# Reading the interface between a minibinder and a phosphoesterase

The target is a phosphoesterase from Planctomycetota: MKIGVVSDTHGHTLGTLAAARMLESLELKTVLHCGDIGSTEIPQLLAQFDMHYVTGNVDYDRAALGEAIERLGQHFYGRFGEIELAGRKIALLHSDDHLRFREVQLSGQYDLVCYGHTHQRLIEFQGKTMVLNPGAIYRASPHSIAMVDLATMEAEIIPL

The starting design is an 80-residue minibinder: DIIFDLRDDLRQMQRFLRQGELPFPHNIRQFKARLDSDERYLREEIAETTSERNRRSYQRQLRELFVIRREFEDVERRSQ

Predicted complex (target, then binder):
């Protein structure tokens, strides 16, 4: 099972549409969003995907975002998501809480930790755990997404 | 928004150091890269905006970013 990972859309329509086209071209159906969604329009632009969302530090109206996401039949976890896909345990968070982020990385409980916030791409391991930042849809050079093969635990950063 | 987020992250790293702990290497590297990216963004906005009010706001943010960068250099030294 291959999944997409995106983050930090910040309400930017054109960047989000570019990400959607790349996700389509890669034939990805399940996609994680690591927060800083930025507006209720973003979930609508990504409605074709089986989306999983957390909120970031700029997502002030969490109730409105949650309602918009759930109305589309998608998944909303608030600040922190624990997701099981293809037998892999995945943590999804924004990481603006440094203590929570450290605890999640060191716990040994996860195969994958997906985060955002910094707008900086990263694929690294903490013990067995892959720690992944897909980069950002907004305010990055280049903008990027990620793809993860959950069968092999291999990942790729894909520039847009 | 940029400056507030940078200061909040910096304060969290400084808190670890005050407690006798080291910030995570990921946080240090990512923050350094974030400072460079945000500086580039602010300089581009200063160059492109036609609004004097917006230009002055971006210039203030750029000055604050350099203060943050100097404080972060202390965090880097103390984390080595």
């Amino acid at each position: 099972m291959k999944i997409g990972v995106v983050s930090d859309t910040h309400g930017h329509t054109l960047g989000t549409l570019a990400a959607a086209r790349m996700l389509e071209s890669l034939e990805l159906k399940t996609v994680l969003h690591c927060g800083d969604i930025g507006s209720t329009e973003i979930p609508q632009l990504l409605a074709q995907f089986d989306m999983h969302y957390v909120t970031g530090n700029v997502d002030y109206d969490r109730a409105a975002l949650g309602e918009a996401i759930e109305r589309l039949g998608q998944h909303f976890y608030g600040r922190f998501g624990e997701i099981e896909l293809a037998g892999r345990k995945i943590a999804l968070l924004h990481s603006d809480d440094h203590l929570r982020f450290r605890e999640v990385q060191l716990s040994g409980q996860y195969d994958l930790v997906c985060y955002g916030h910094t707008h900086q791409r990263l694929i690294e391991f903490q013990g067995k755990t892959m720690v992944l930042n897909p980069g950002a849809i907004y305010r990055a050079s280049p903008h990027s997404i990620a793809m993860v093969d959950l069968a092999t635990m291999e990942a790729e950063i894909i520039p847009l | 928004d940029i400056i507030f987020d940078l200061r909040d992250d910096l304060r969290q790293m400084q808190r670890f150091l005050r407690q006798g702990e080291l910030p995570f290497p990921h946080n240090i590297r990512q923050f350094k890269a974030r400072l460079d990216s945000d500086e580039r963004y602010l300089r581009e906005e200063i160059a492109e905006t036609t609004s004097e009010r917006n230009r002055r706001s971006y210039q203030r943010q750029l000055r604050e970013l350099f203060v943050i960068r100097r404080e972060f250099e202390d965090v880097e030294r103390r984390s080595q």

The site combines a target helix carrying His98, Phe101, Arg102, Gln105 and Leu106, a strand carrying Leu122 and Glu124, and loops presenting His117, Thr118, Gln120 and Arg139. The binder meets it with two helices and their connecting loop. Residues numbered above 80 always belong to the target.

Nothing here is measured: every structure and outcome is a prediction. Each variant is made from the best design so far, called the parent, and compared with it.

## The two contact helices

The first variant is F16V/R34Q. The binder's Phe16, in helix 1, rests against the target's His98, Leu99 and Arg102, while Arg34, in helix 2, lies on Thr118. Introduce the pair and what you get is a steep decline in predicted binding. The variant cannot be placed reliably on the target. Valine probably covers less surface than the aromatic ring, but either mutation could be responsible.

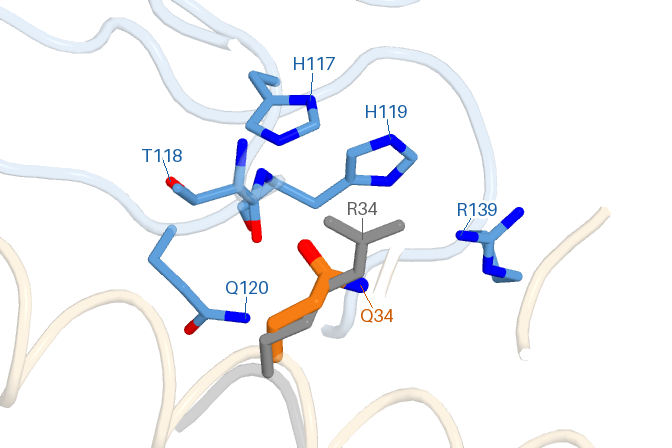
R34Q, overlaid on the parent's pose, with the old side chain gray, the new one orange and target residues including His117, Thr118 and Gln120 blue. In every panel, a dashed line is a polar contact in that particular model; the discussion ignores those that don't recur across predictions.

N27Q lengthens a helix 2 side chain that only grazes the target's His98 and Phe101. It leaves the design a much stronger predicted binder, and this variant becomes the parent. Gln27 settles against Phe101, and the binder's Gln30 gains a hydrogen bond to the Arg121 backbone. The extra methylene probably lets the side chain reach the ring while keeping its neutral amide.

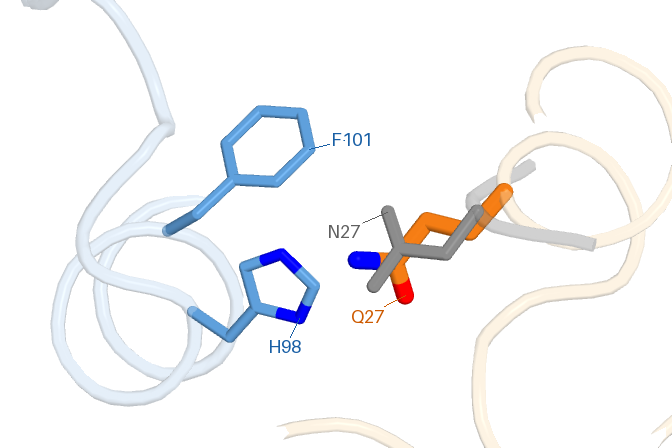
N27Q beside the target's His98 and Phe101.

R34Q/D38L changes the arginine on Thr118 and the helix 2 aspartate that forms a salt bridge with the target's Arg139. If tested, it should come out far behind the parent. Gln34 touches Thr118 and Gln120, but Leu38 finds no stable partner. The binder's Tyr41 also loses Arg139, and Gln30 loses its Arg121 bond. The missing charge pair plausibly contributes.

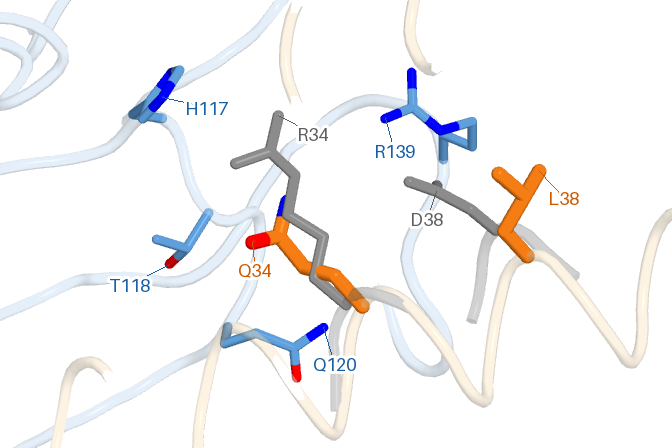
R34Q/D38L near the target's Thr118, Gln120 and Arg139.

F24W/R34G enlarges the binder's loop residue lying against Arg102, Gln105 and Leu106, and removes the side chain on Thr118. Make both changes and predicted binding falls sharply, with no dependable bound arrangement. Tryptophan may crowd the site, or glycine may loosen helix 2.

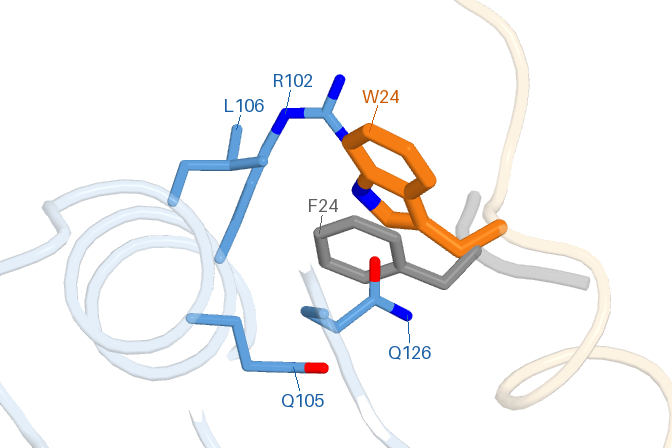
F24W, overlaid on the parent's pose, near the target's Arg102, Gln105 and Leu106.

R34L changes only the residue on Thr118. It leaves the design a far weaker predicted binder, whose position on the target is uncertain. This isolates position 34, and suggests that hydrophobic bulk cannot replace arginine's long, polar-tipped side chain.

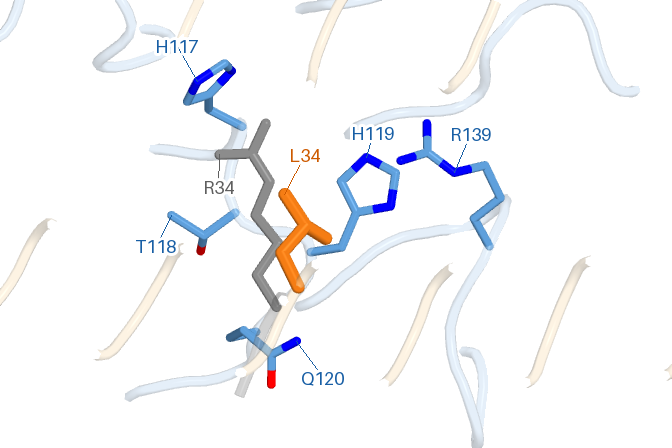
R34L among the target's His117, Thr118, Gln120 and Arg139.

R34K offers Thr118 a different positively charged neighbor. In a test, it should finish far behind the parent. Lys34 only brushes His117, Thr118 and Gln120, and the bond from Gln30 to Arg121 disappears. Charge alone seems insufficient, so arginine's reach or flat guanidinium group may matter.

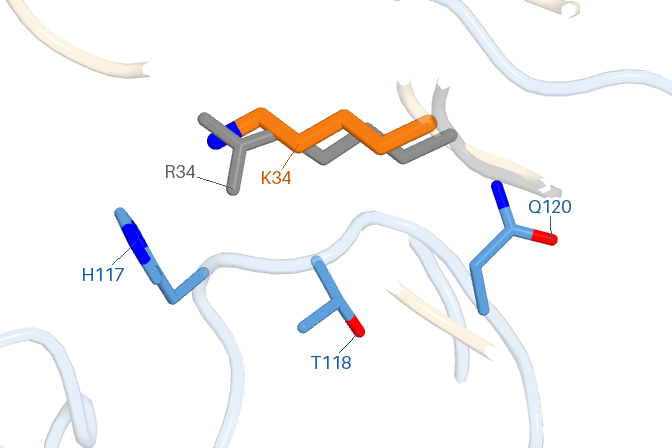
R34K beside the target's His117, Thr118 and Gln120.

## Around the loop and the start of helix 2

L22N/H26T alters the binder's Leu22, whose backbone hydrogen-bonds to Arg102, and His26, which lies against Phe101 and Leu122 and bonds to Gln105. Introduce both and you get a decline in predicted binding. Asn22 keeps the backbone bond. Thr26 touches Leu122 and Glu124 but gives up Phe101 and Gln105, while Gln27 loses Phe101 and Gln30 its Arg121 bond. Threonine may be too short to span this patch, although L22N could share the blame.

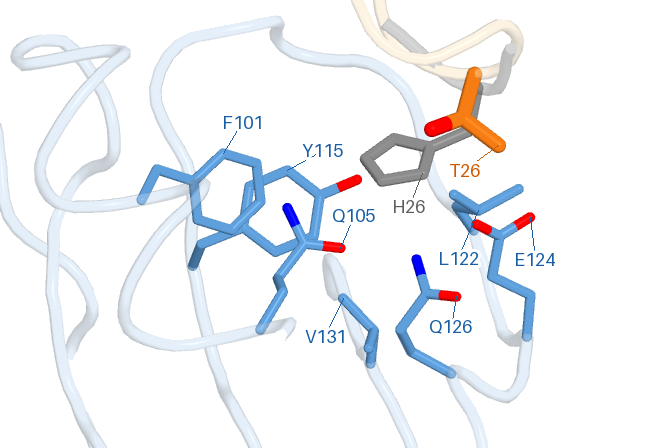
H26T near the target's Phe101, Gln105, Leu122 and Glu124.

I2D/F24L replaces the helix 1 isoleucine resting on Arg139 and the loop ring against Arg102, Gln105 and Leu106. It leaves the design about as good a predicted binder, and the parent stays. Asp2 forms a salt bridge with Arg139, while Leu24 keeps Gln105 and Leu106 but not Arg102. Both mutations may be tolerated, or their effects may cancel.

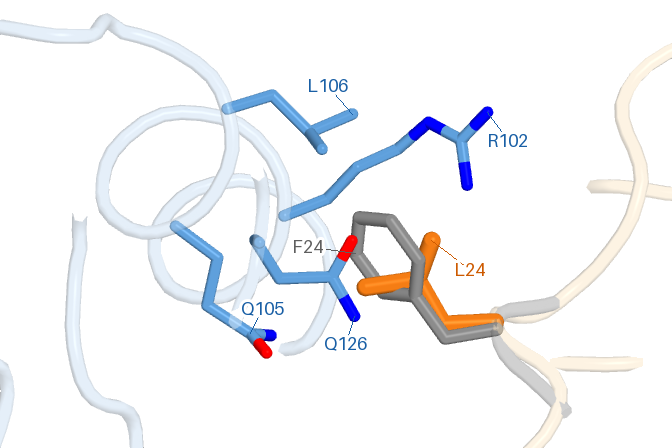
F24L beside the target's Arg102, Gln105 and Leu106.

Q27K puts lysine where the binder's glutamine meets Phe101. If tested, it should trail the parent by a wide margin. No trustworthy bound structure emerges. A likely reason is that a charged amine is harder to shield from water here than a neutral amide.

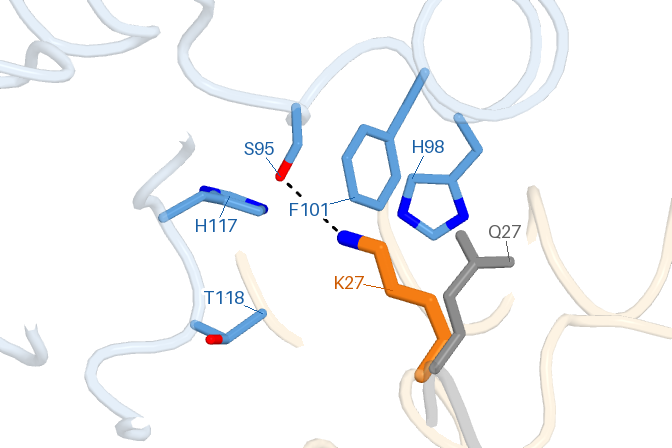
Q27K near the target's His98, Phe101 and His117.

## Helix 2 along the target's loops

Y41L replaces the binder's aromatic ring against Arg139. Introduce it and you get essentially no shift in predicted binding, so the parent is retained. Leu41 still lies against Arg139, suggesting that this contact needs neither the ring nor its hydroxyl.

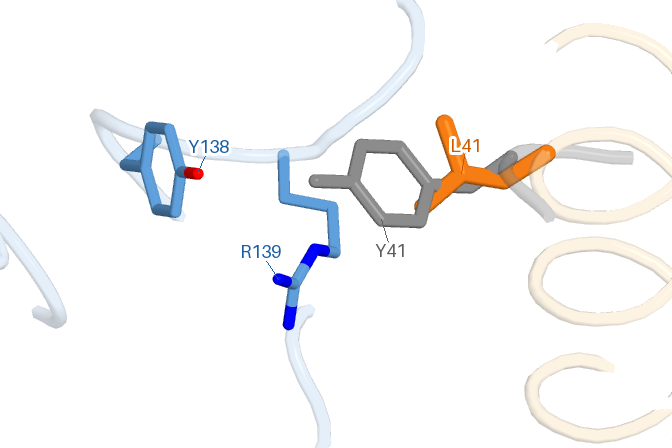
Y41L beside the target's Tyr138 and Arg139.

R34Q/E48A changes the Thr118 contact together with a helix 2 glutamate that has no lasting target partner. The pair leaves the design a weaker predicted binder. Gln34 still meets Thr118 and Ala48 makes no steady contact, so the contacts do not explain the decline.

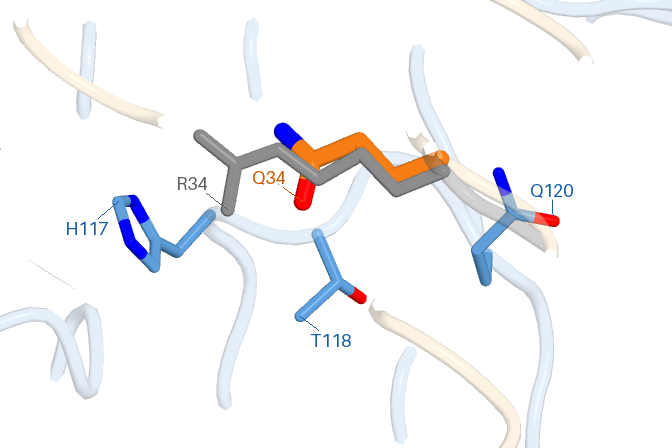
R34Q near the target's His117, Thr118 and Gln120.

A33G/R34Q alters binder neighbors that rest on Gln120 and Thr118, respectively. If tested, it should come out behind the parent. Gly33 scarcely reaches Gln120, Gln34 keeps Thr118, and Gln30 loses its Arg121 bond. Alanine's methyl may support both packing and helix formation, but its effect cannot be separated from that of R34Q.

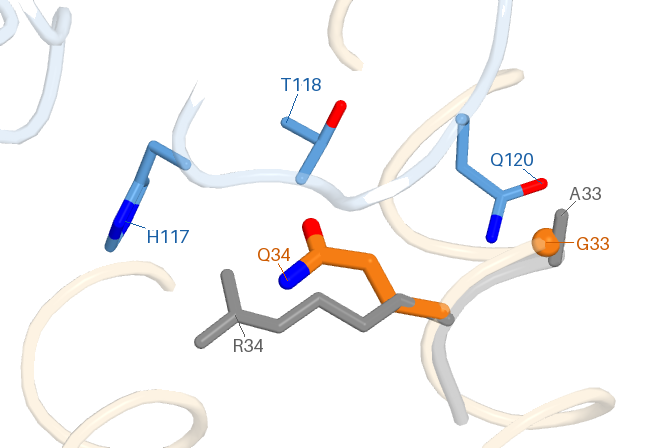
A33G/R34Q beside the target's His117, Thr118 and Gln120.

A33V enlarges that same alanine against Gln120. Make this change and predicted binding declines. Val33 retains the contact, yet the bond from Gln30 to Arg121 is lost. The branched side chain may nudge the helix out of its close fit.

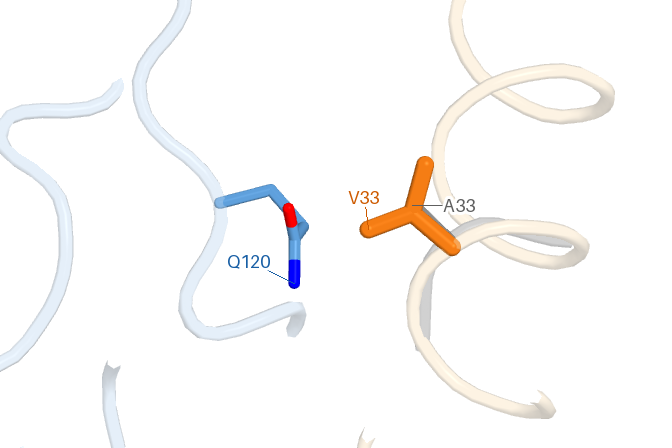
A33V next to the target's Gln120.

R34E/Y41F reverses the binder's charge beside Thr118 and removes the hydroxyl from its ring on Arg139. The design is left a weaker binder in the prediction. Both contacts persist, so they offer no explanation. Earlier single mutations make position 34 the likelier cause.

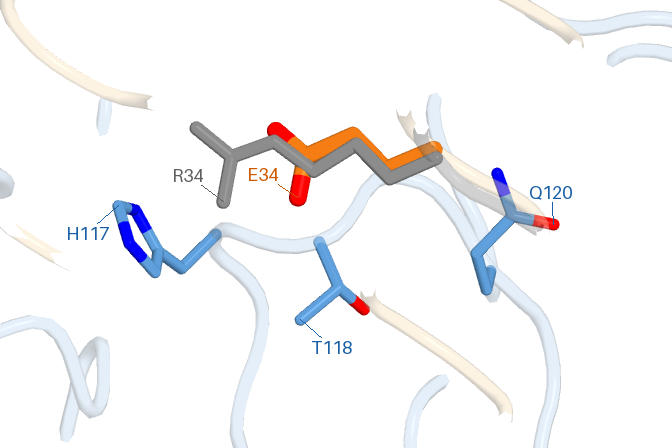
R34E near the target's His117, Thr118 and Gln120.

## The loop and the middle of helix 2

F24L/F31Q changes the loop ring on Arg102, Gln105 and Leu106, plus a helix 2 phenylalanine with no persistent target contact. If tested, it should come out ahead of the parent, and both mutations are carried forward. Leu24 holds Gln105 and Leu106, while Gln31 has no steady partner. In helix 1, Asp5 gains contact with His117 and Met13 with His98. The helices may seat differently, though neither mutation is tried alone.

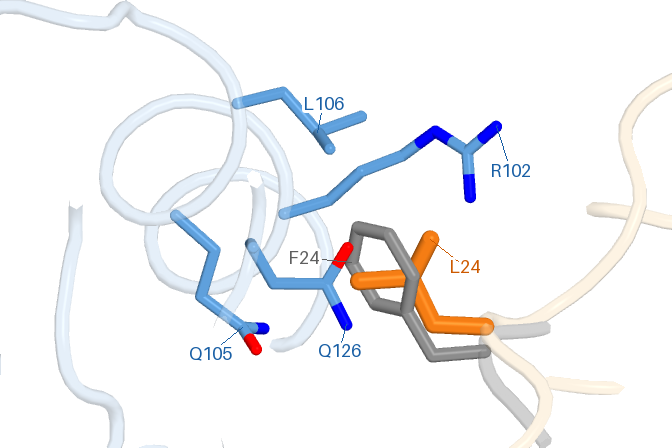
F24L with the target's Arg102, Gln105 and Leu106.

R34K again swaps the arginine on Thr118, now in the new parent. Introduce it and what you get is a decline in predicted binding. Lys34 keeps Thr118 and hydrogen-bonds to His117. Leu24 reaches Arg102 and Gln30 bonds to Asn133, while Asp5 loses His117. These contacts do not account for the result, a reminder that added hydrogen bonds need not improve a design.

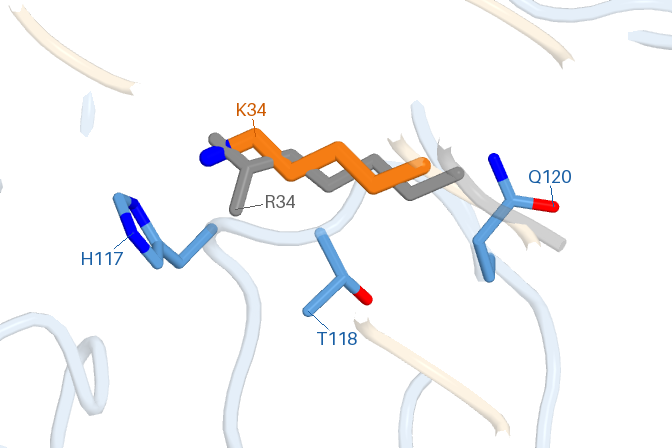
R34K with the target's His117, Thr118 and Gln120.

L24R places a positive charge where the binder's leucine meets Gln105 and Leu106. It leaves the design a far weaker predicted binder, with no reliable placement. Arginine probably suits nonpolar Leu106 poorly and may be repelled by Arg102.

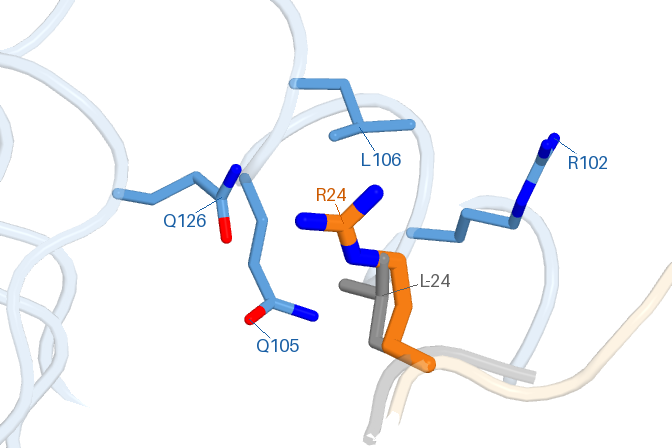
L24R near the target's Arg102, Gln105 and Leu106.

Q30H/A33D changes the alanine on Gln120 and the binder's Gln30, which lies against Thr118 and Gln120 and hydrogen-bonds to Tyr115, Thr118 and the backbones of Gln120 and Arg121. If tested, it should fall far behind the parent. His30 keeps most of these contacts and adds Leu122, but loses the Gln120 backbone bond. Asp33 still touches Gln120. The stiffer ring, a charge in alanine's place, or both may disturb the fit.

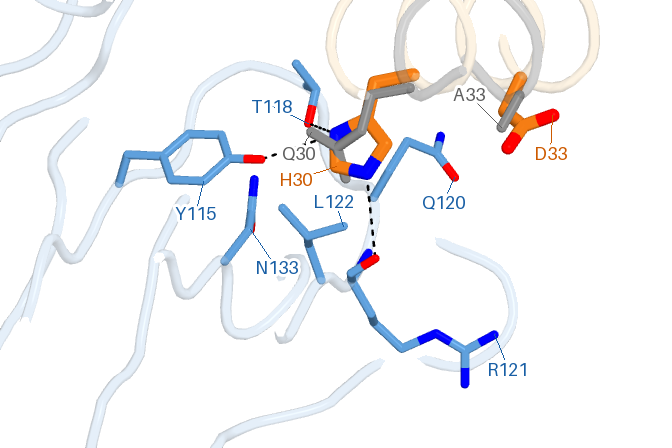
Q30H/A33D among the target's Tyr115, Thr118, Gln120, Arg121 and Leu122.

## The whole interface

The best design carries N27Q/F24L/F31Q and is predicted to bind far better than the start: DIIFDLRDDLRQMQRFLRQGELPLPHQIRQQKARLDSDERYLREEIAETTSERNRRSYQRQLRELFVIRREFEDVERRSQ

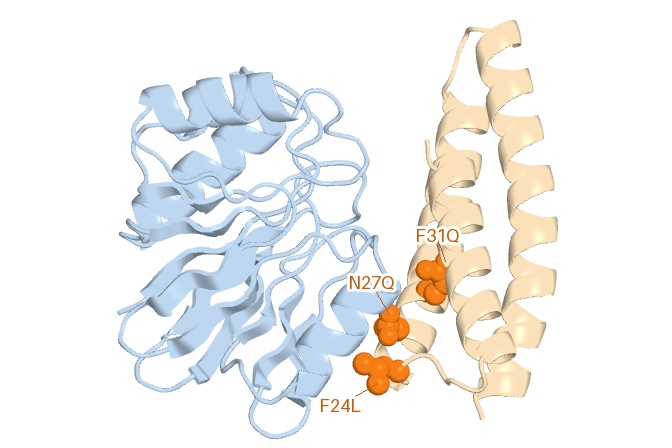
The final complex, with the target pale blue, the binder pale orange and the side chains changed by N27Q/F24L/F31Q as orange spheres.

The predictions favor a binder whose helix 2 offers a neutral glutamine at 27, long enough to reach the target's Phe101, a small alanine at 33 against Gln120, and arginine at 34 on Thr118. They also favor keeping the hydrogen bonds of His26 and Gln30 and the salt bridge from Asp38 to Arg139, though that evidence comes from paired mutations. Position 24 suits a nonpolar leucine or phenylalanine, with Leu24 and Gln31 together preferred. Position 41 accepts tyrosine or leucine.

Other contacts persist without being probed alone. The binder's Asp9, Gln12 and Phe16 gather around the target's His98, while Glu21 pairs with Arg102 and Arg29 with Glu124.

The predictions argue against positive charge at 24 or 27, branching at 33, and every replacement tried for Arg34, even lysine.